# Side-chain review of a minibinder for a GDSL-type esterase/lipase

The target is a GDSL-type esterase/lipase family protein from Bacilli, possibly a single domain of it: MTNLVLFGDSITAGMTDGYPSPIFSNEIRKYFPNIEILNRGVPGDRTDLALSRIQADVIQSSPDIVTIFFGTNDVTDEGPDYQTFISNIKEMVTLIGIKKCILITPGITGISLQTTLS

The starting binder has 93 residues: MKKYPKPSDRDDGSISITTTQRIYDEETGEYYDFDFIYNKKNDPDSEITLEDYKEFMKQVKEKYGDDFANNPELEEDTFTNGDKSMTVRRRKR

Here is the predicted structure of the unmutated complex.
């Protein structure tokens, strides 16, 4: 069975009234019907923090496809600068495998193409 | 070590969304994982809606309280709404 891992922050988790909900996963499933979803959204997460958990939360699940959706918390004062943010995303893609990754960007209505590492 | 279902183990015509939150247990000083496993039939026209989510939350809070994820009596339980379900589960590590 094909596995889709959703890697991101509270938006990915669909945090509603203090608990995770399926609302974000439902939106992703519109592009990947009939797929098992492992939601690895962590509230408050940034790309620098997320790299420390990528092995346990993403890679060990042996995913066929991974969505990567960060940025909202990265822009805070505690977050990485822009160049480090981009480097963190590239590192995630390298660890997961470029053919498996789909990048999701804030403020855009669609899923970014797999070749967005420019 | 407690086993939990892998997506590849499902062969009953259903699919799931599994969301895991790590929770700190102040009494033991250790973390545990708390899973929310939403299950529906494998039908692209079927969706676990926000209304289904609210009903599941109502049911689990009625049984275990508003802070159910920290209630030690909750190890694993399943709540249904029609042909959809939510299983909540506490796992160590």
């Amino acid at each position: 069975m094909t596995n889709l891992v959703l890697f991101g922050d509270s938006i990915t988790a669909g945090m509603t009234d203090g608990y995770p909900s399926p609302i974000f996963s439902n939106e992703i499933r519109k592009y990947f019907p009939n797929i098992e979803i492992l939601n690895r959204g962590v509230p408050g997460d940034r790309t620098d923090l997320a790299l420390s958990r990528i092995q346990a939360d993403v890679i060990q699940s042996s995913p066929d496809i991974v969505t990567i959706f960060f940025g909202t918390n990265d822009v805070t004062d505690e977050g990485p600068d822009y160049q480090t943010f981009i480097s963190n995303i590239k590192e995630m893609v390298t660890l997961i495998g470029i053919k498996k990754c789909i990048l999701i960007t804030p403020g855009i209505t669609g899923i970014s193409l797999q070749t967005t590492l420019s | 070590m407690k086993k939990y279902p892998k997506p590849s183990d499902r062969d009953d015509g259903s699919i799931s969304i599994t969301t895991t939150q790590r929770i700190y247990d102040e009494e033991t000083g250790e973390y545990y994982d708390f899973d929310f496993i939403y299950n529906k039939k494998n039908d692209p026209d079927s969706e676990i809606t926000l209304e289904d989510y609210k009903e599941f939350m109502k049911q689990v809070k009625e049984k275990y309280g508003d802070d159910f994820a920290n209630n030690p009596e909750l190890e694993e339980d399943t709540f249904t709404n029609g042909d959809k379900s939510m299983t909540v589960r506490r796992r160590k590590r």

The binder's first strand pairs with the target strand running from Glu36 to Gly41. Neighbouring binder segments meet the target loop containing Tyr19, Pro20 and Pro22, and the target helix bearing Ser25, Asn26 and Arg29. All structures and binding effects here come from computer prediction, not from experiment.

## Round 1: Pro7Ile/Thr19Val

Binder Pro7, in a loop, has no steady target contact, while Thr19, on the first strand, rests against target Pro20 and Asn39. The paired swap is predicted to stabilize binding, and it becomes the working design.

Ile7 reaches target Asn34, and Val19 keeps threonine's partners. Valine's methyl may suit the proline ring better than a hydroxyl does, but either swap could account for the gain.

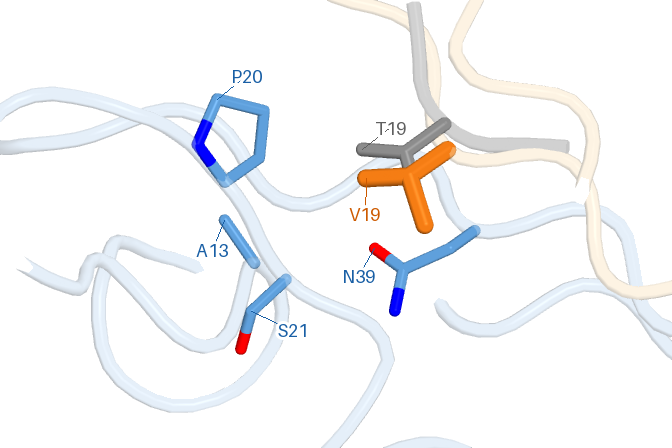
Thr19Val beside target Ala13, Pro20, Ser21 and Asn39, with the old side chain gray, the new one orange and target residues blue. These views use one predicted model apiece and draw its polar contacts as dashes; the text goes by what most predictions agree on, which may be fewer bonds.

## Round 2: Val19Gly

This swap removes the binder side chain lying against target Pro20 and Asn39. The model points to a probable impairment.

Gly19 loses target Pro20 and only grazes Asn39. Glycine likely leaves a gap and loosens the strand, so valine stays.

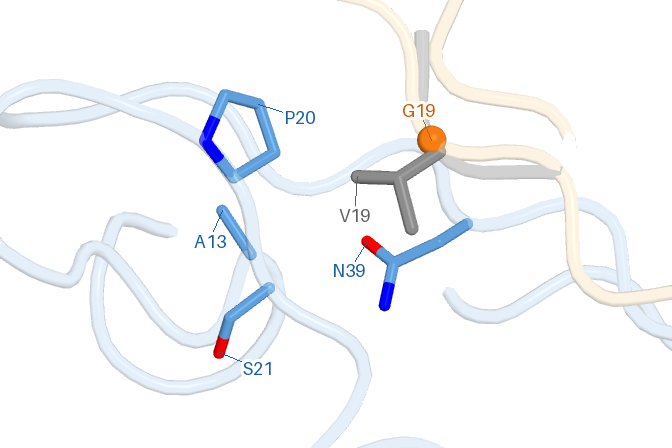
Val19Gly with target Ala13, Pro20, Ser21 and Asn39.

## Round 3: Thr18Ile

Binder Thr18 pairs through backbone hydrogen bonds with target Ile37 and Asn39. If isoleucine is introduced, binding is expected to weaken.

Ile18 preserves the pairing and adds contact with target Leu38, while binder Ile7 leaves target Asn34. The local contacts do not explain the decline, and threonine is retained.

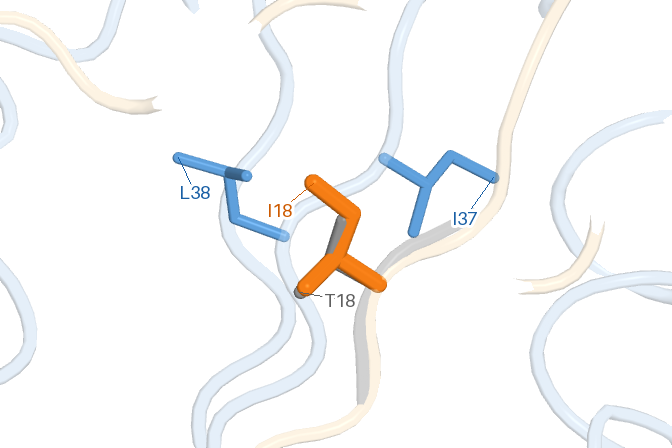
Thr18Ile with target Ile37 and Leu38.

## Round 4: Arg10Lys/Ser16Thr

Binder Arg10, in a loop, forms a salt bridge with target Glu36. Ser16, on the first strand, hydrogen-bonds to target Glu36, Arg29 and Ile37. This form performs worse than the working design in the prediction.

Lys10 hardly reaches target Glu36, and Thr16 drops the backbone bond to target Arg29. Lysine may be a poorer partner for this carboxylate than arginine, though the swaps cannot be separated.

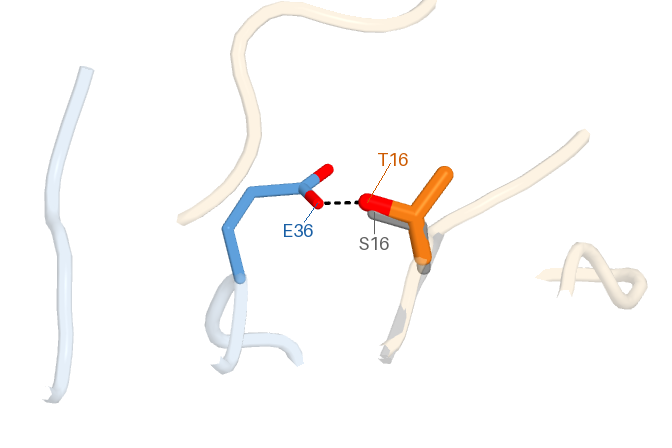
Ser16Thr with target Glu36.

## Round 5: Gln21Pro/Tyr38Gln/Leu50Phe

Binder Gln21, on the first strand, lies against target Pro20 and hydrogen-bonds to the backbone of Gly41. Tyr38, on the second strand, touches target Pro22, and helical Leu50 touches target Ile23. As a result of these swaps, much predicted affinity is lost.

The model finds no reliable binding arrangement. Proline can disrupt a strand and glutamine lacks tyrosine's ring, but no single cause is established.

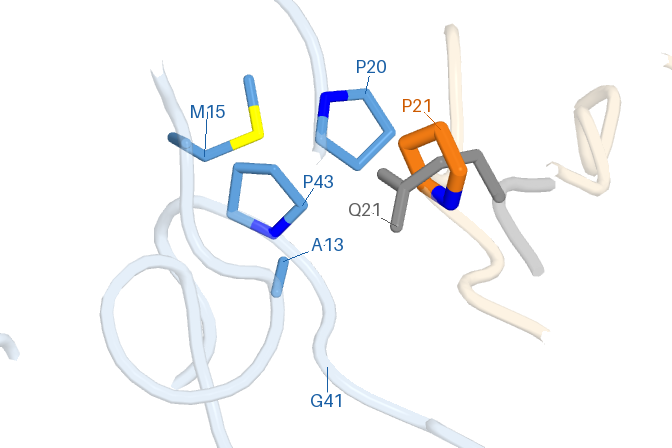
Gln21Pro with target Ala13, Met15, Pro20, Gly41 and Pro43.

## Round 6: Gln21Leu/Phe36His

Binder Gln21 links to the backbone of target Gly41, and Phe36, on the second strand, covers target Tyr19 and Pro20. The computed verdict on this pair is destabilizing.

Leu21 touches target Tyr19 and Pro20 but has no side-chain group for bonding to Gly41. His36 hydrogen-bonds to target Tyr19 and gives up Pro20. Either loss may outweigh the new contacts.

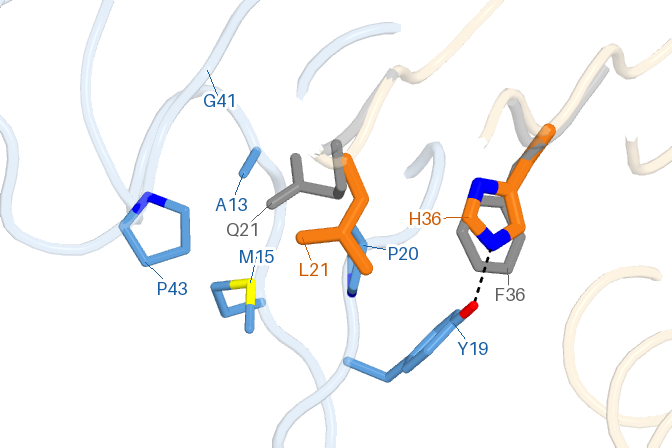
Gln21Leu/Phe36His with target Ala13, Met15, Tyr19, Pro20, Gly41 and Pro43.

## Round 7: Ile7Glu/Gln21Phe/Leu50Met

Binder Ile7 touches target Asn34, Gln21 meets target Pro20 and Gly41, and Leu50 sits against target Ile23. Together, the swaps are modelled as a probable impairment.

Glu7 finds no lasting partner, while Met50 keeps target Ile23. Phe21 spreads across target Met15, Tyr19 and Pro20 without the Gly41 bond. Extra nonpolar contact apparently fails to offset the losses at binder positions 7 and 21.

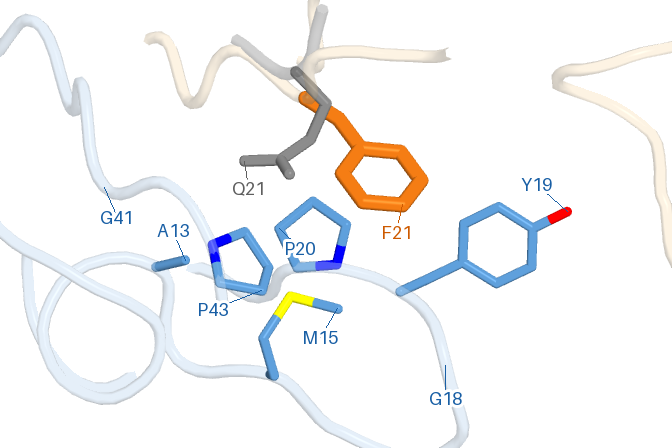
Gln21Phe with target Ala13, Met15, Gly18, Tyr19, Pro20, Gly41 and Pro43.

## Round 8: Ile17Lys/Gln21Val

Binder Ile17, on the first strand, nestles against target Ser25, Arg29 and Ile37, while Gln21 bonds to target Gly41. With both replaced, the prediction is for much weaker binding.

No dependable complex emerges. Lysine would put a charge into a packed site beside target Arg29, and valine cannot make glutamine's side-chain bond. Both could contribute.

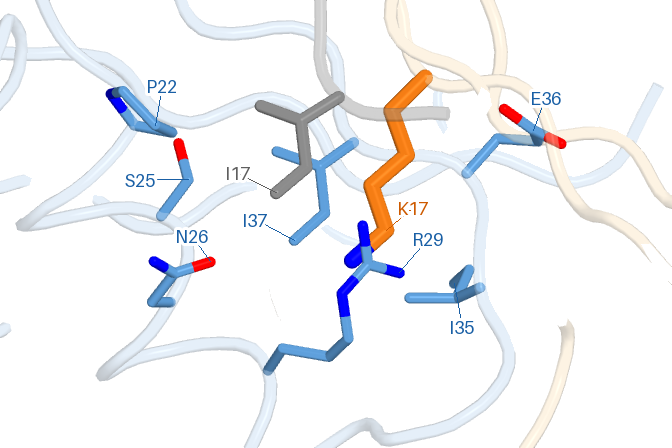
Ile17Lys, overlaid on the earlier design's pose, with target Pro22, Ser25, Asn26, Arg29, Ile35, Glu36 and Ile37.

## Round 9: Ser16Asp/Gln21Asn/Tyr53Phe

Binder Ser16 bonds to target Glu36, and Gln21 to target Gly41. Tyr53, in the first helix, lies across target Thr16, Pro20, Ser21 and Pro22, hydrogen-bonding to the backbone of Thr16 and Pro20. This form is predicted to fare far worse than the working design.

Its placement is too uncertain to yield contacts. Aspartate may repel target Glu36, asparagine may fall short of target Gly41, and phenylalanine lacks the hydroxyl.

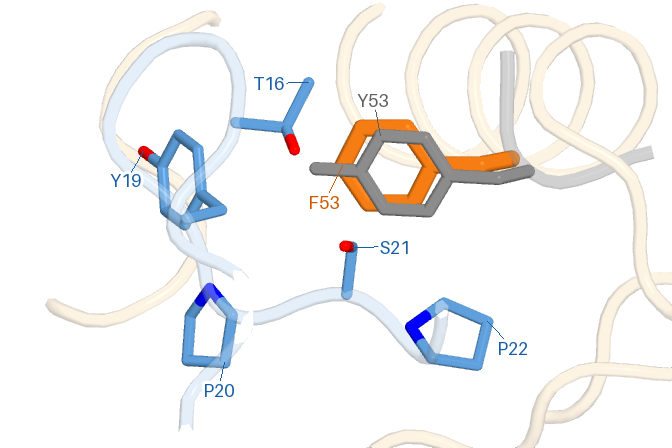
Tyr53Phe with target Thr16, Tyr19, Pro20, Ser21 and Pro22.

## Round 10: Ile15Tyr/Val19Leu

On the binder's first strand, Ile15 touches target Arg29, Asn34 and Ile35, and Val19 touches target Pro20 and Asn39. With these swaps, predicted affinity is essentially neither gained nor lost, and the working design stands.

Tyr15 rests on and hydrogen-bonds to target Arg29, and Leu19 adds target Ser21. These gains may balance the loss of isoleucine's other partners and of binder Arg10's salt bridge.

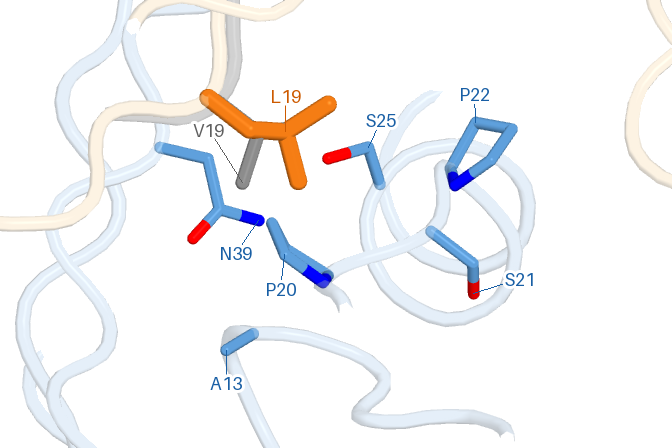
Val19Leu with target Ala13, Pro20, Ser21, Pro22, Ser25 and Asn39.

## Round 11: Ile15Tyr/Gln21Asn/Arg22Ser

Binder Ile15 meets target Arg29, Asn34 and Ile35, and Gln21 meets target Pro20 and Gly41. Arg22, on the same strand, has no consistent partner. The combination is computed to be strongly destabilizing.

The model cannot place this binder with confidence. Tyr15 is tolerated in round 10, so suspicion leans toward the shortened side chain at position 21, although Arg22Ser is not excluded.

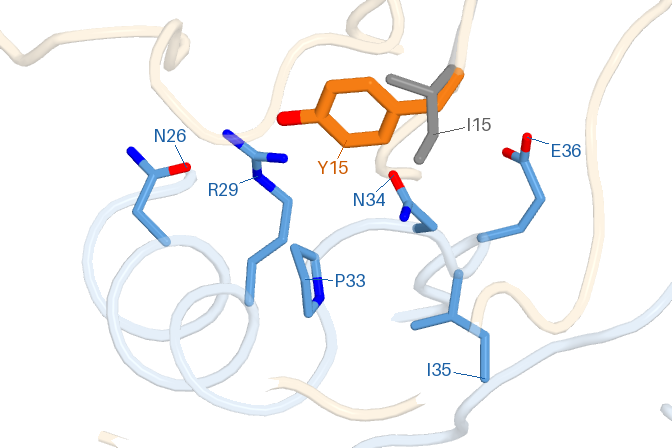
Ile15Tyr with target Asn26, Arg29, Pro33, Asn34, Ile35 and Glu36.

## Round 12: Tyr38Phe

Binder Tyr38 rests on target Pro22, and its starting hydrogen bond to target Pro20 is absent from the working design. The model rates the swap a probable improvement, and it is carried forward.

Phe38 touches both target Ser21 and Pro22. Removing a hydroxyl with no target partner plausibly makes the ring cheaper to bury.

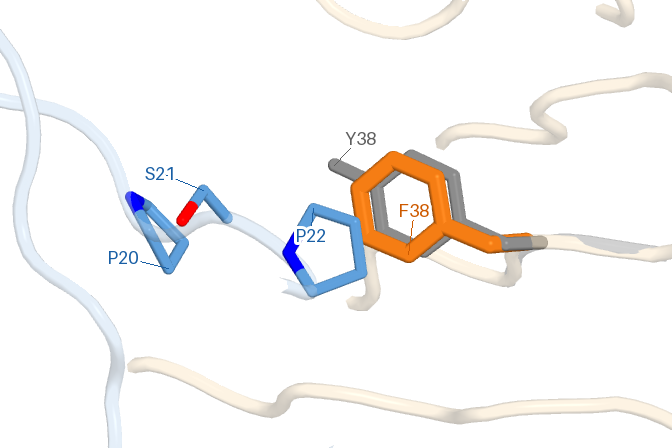
Tyr38Phe with target Pro20, Ser21 and Pro22.

## Round 13: Asn42His/Asp66Tyr

Both binder positions lie in loops: Asn42 brushes target Pro33 and Asn34, and Asp66 bonds through its backbone to target Tyr19. If these swaps are introduced, little change in binding is expected, so neither is kept.

His42 settles against target Asn34, apparently to little benefit. Tyr66 preserves the backbone bond, which needs no particular side-chain group.

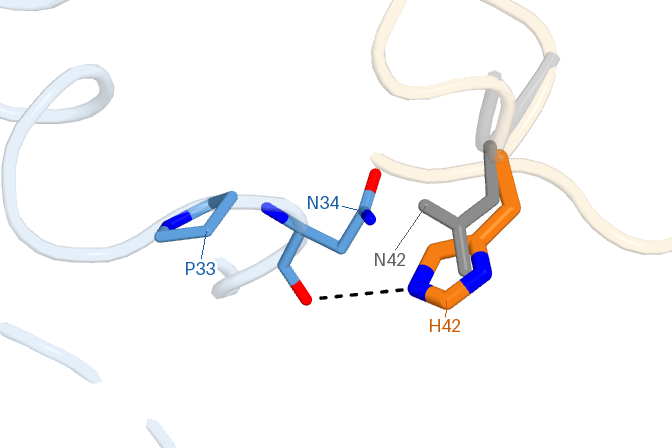
Asn42His with target Pro33 and Asn34.

## Round 14: Ile15Asn

Binder Ile15 sits against target Arg29, Asn34 and Ile35. The asparagine form performs far worse than the working design in the model.

Asn15 retains only target Asn34, and binder Arg10 and Ser16 lose their bonds to target Glu36. A bulky, largely nonpolar side chain probably helps seat this end of the strand, consistent with the earlier tolerance of tyrosine.

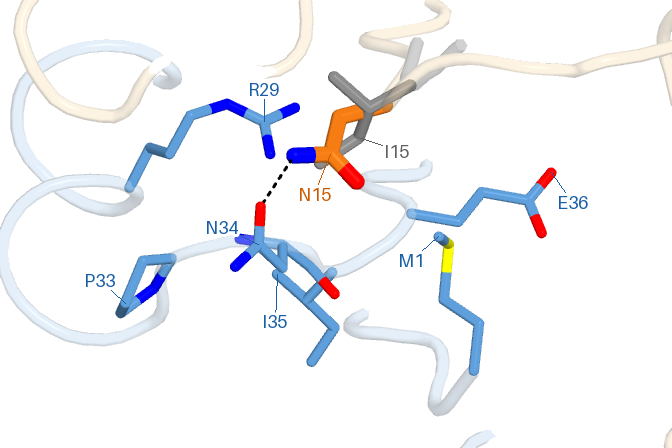
Ile15Asn with target Met1, Arg29, Pro33, Asn34, Ile35 and Glu36.

## Round 15: Asp67Ser

Binder Asp67, in a loop, makes only glancing contact with target Tyr19. The swap leaves predicted affinity about where it is, and is not adopted.

Ser67 is similarly peripheral, which suggests that this charge matters little to the interface.

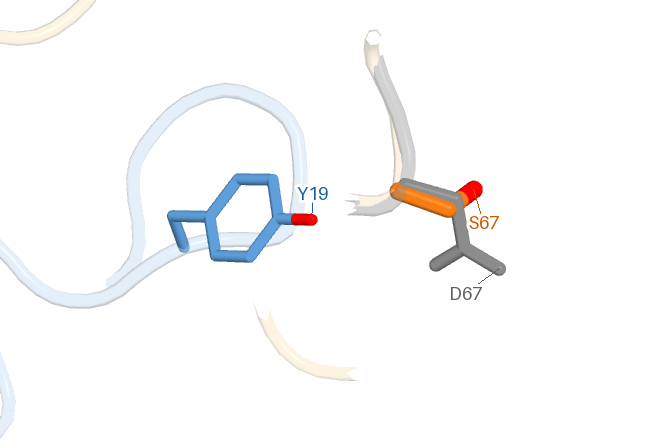
Asp67Ser with target Tyr19.

## Round 16: Ile7Phe/Lys40Phe/Ala69Pro

Binder Ile7 now touches target Asn34 and Glu36. Lys40, on the second strand, sits near the like charge of target Arg29, and loop residue Ala69 just grazes target Tyr19. The predicted verdict is stabilizing, and all three swaps enter the working design.

Phe7 lies against target Thr2, Asn34 and Ile35, with a backbone bond to Thr2. Phe40 rests on target Arg29, and Pro69 on target Tyr19. Relieved repulsion and broader packing are plausible causes, but no swap can be credited alone.

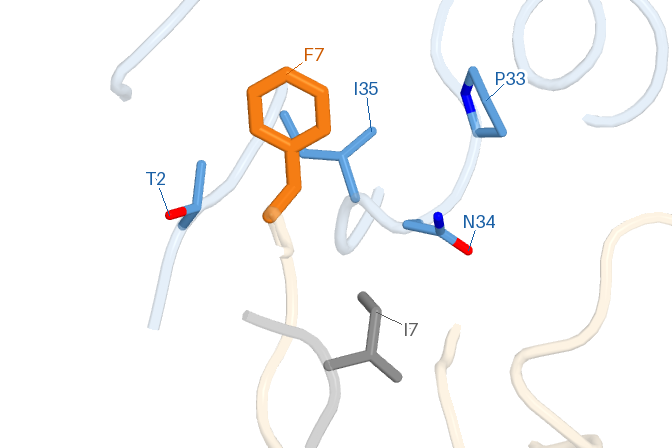
Ile7Phe, with the old binder overlaid on the new pose, beside target Thr2, Pro33, Asn34 and Ile35.

## Round 17: Val19Leu/Asp66Arg

Binder Val19 touches target Pro20 and Asn39, and Asp66 holds its backbone bond to target Tyr19. This pair is modelled as a large impairment.

Leu19 shifts from target Pro20 to Ser21 and Pro22, Arg66 loses target Tyr19, and binder Gln21 releases target Gly41. New salt bridges elsewhere do not compensate. Leucine is tolerated in round 10, so arginine or the changed context may be responsible.

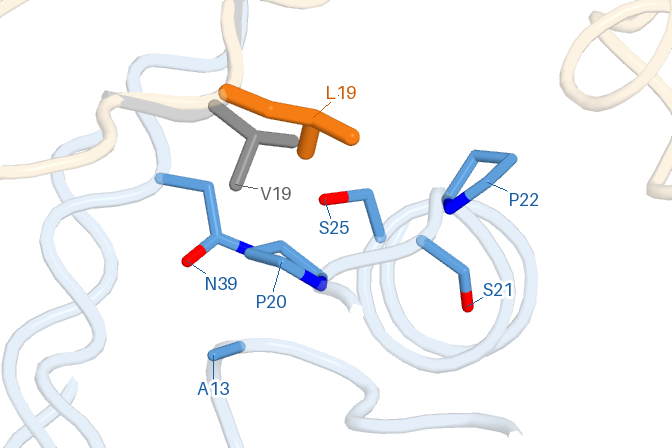
Val19Leu with target Ala13, Pro20, Ser21, Pro22, Ser25 and Asn39.

## Round 18: Ile17Asp/Glu47Leu

Binder Ile17 fits among target Pro22, Ser25, Arg29 and Ile37, while loop residue Glu47 lies against target Asn26. If both are swapped, binding is expected to weaken sharply.

Asp17 forms a salt bridge with target Arg29 but abandons the packing, and Leu47 scarcely meets target Asn26. Taken with round 8, this suggests that position 17 needs nonpolar bulk more than either charge, though neither round isolates it.

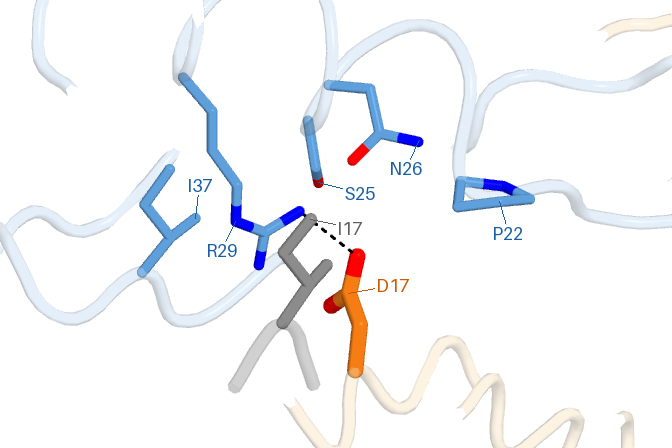
Ile17Asp with target Pro22, Ser25, Asn26, Arg29 and Ile37.

## Round 19: Tyr53Phe

Binder Tyr53 covers target Thr16, Pro20, Ser21 and Pro22 and hydrogen-bonds to the Pro20 backbone. The phenylalanine form is predicted to bind less well than the working design.

Phe53 keeps the ring contacts but loses the hydrogen bond. Unlike the hydroxyl removed at position 38, this one has a target partner, which likely explains the opposite result.

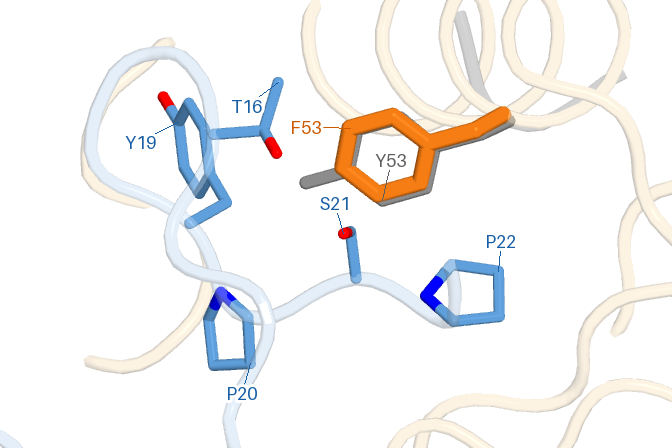
Tyr53Phe with target Thr16, Tyr19, Pro20, Ser21 and Pro22.

## The final design and what the target wants

The best design overall comes from round 16 and carries Pro7Phe/Thr19Val/Tyr38Phe/Lys40Phe/Ala69Pro relative to the start. It is predicted to bind far better than the starting binder, with a confidently modelled interface.

Final sequence: MKKYPKFSDRDDGSISITVTQRIYDEETGEYYDFDFIFNFKNDPDSEITLEDYKEFMKQVKEKYGDDFPNNPELEEDTFTNGDKSMTVRRRKR

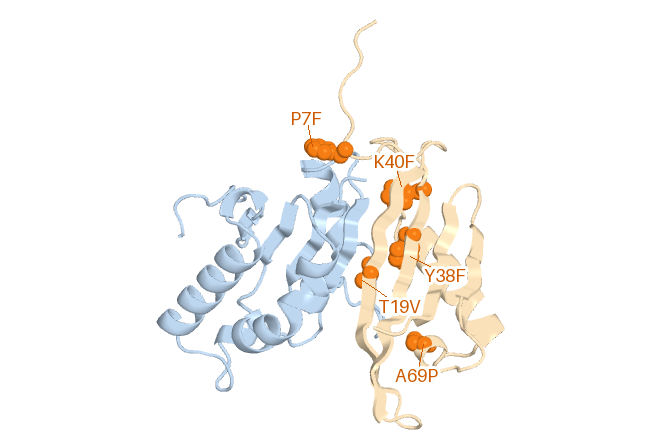
The whole final complex, with the target pale blue, the binder pale orange and side chains that differ from the start shown as orange spheres.

The predictions favor a binder strand paired with target Ile37 and Asn39 through the backbone of binder positions 16, 18 and 20. Along it, they favor nonpolar bulk at 15 and 17, threonine over isoleucine at 18, and a compact nonpolar residue such as valine at 19. Binder Arg10 and Ser16 supply polar partners for target Glu36. Gln21 reaches the backbone of target Gly41, and every variant replacing it fares worse, though always alongside other swaps.

Around the target's Pro20–Pro22 loop, the predictions favor aromatic rings: phenylalanine at binder positions 36 and 38, and tyrosine at 53, where the hydroxyl has a partner. Phe7, Phe40 and Pro69 extend the packing and are supported as a group. Binder positions 42 and 67 appear more permissive.

The predictions argue against asparagine at binder position 15, glycine at 19 and removal of the hydroxyl at 53. With less certainty, they also disfavor charge at 17, acid or lysine beside a like-charged target residue, and trading a well-placed hydrogen bond for extra nonpolar contact.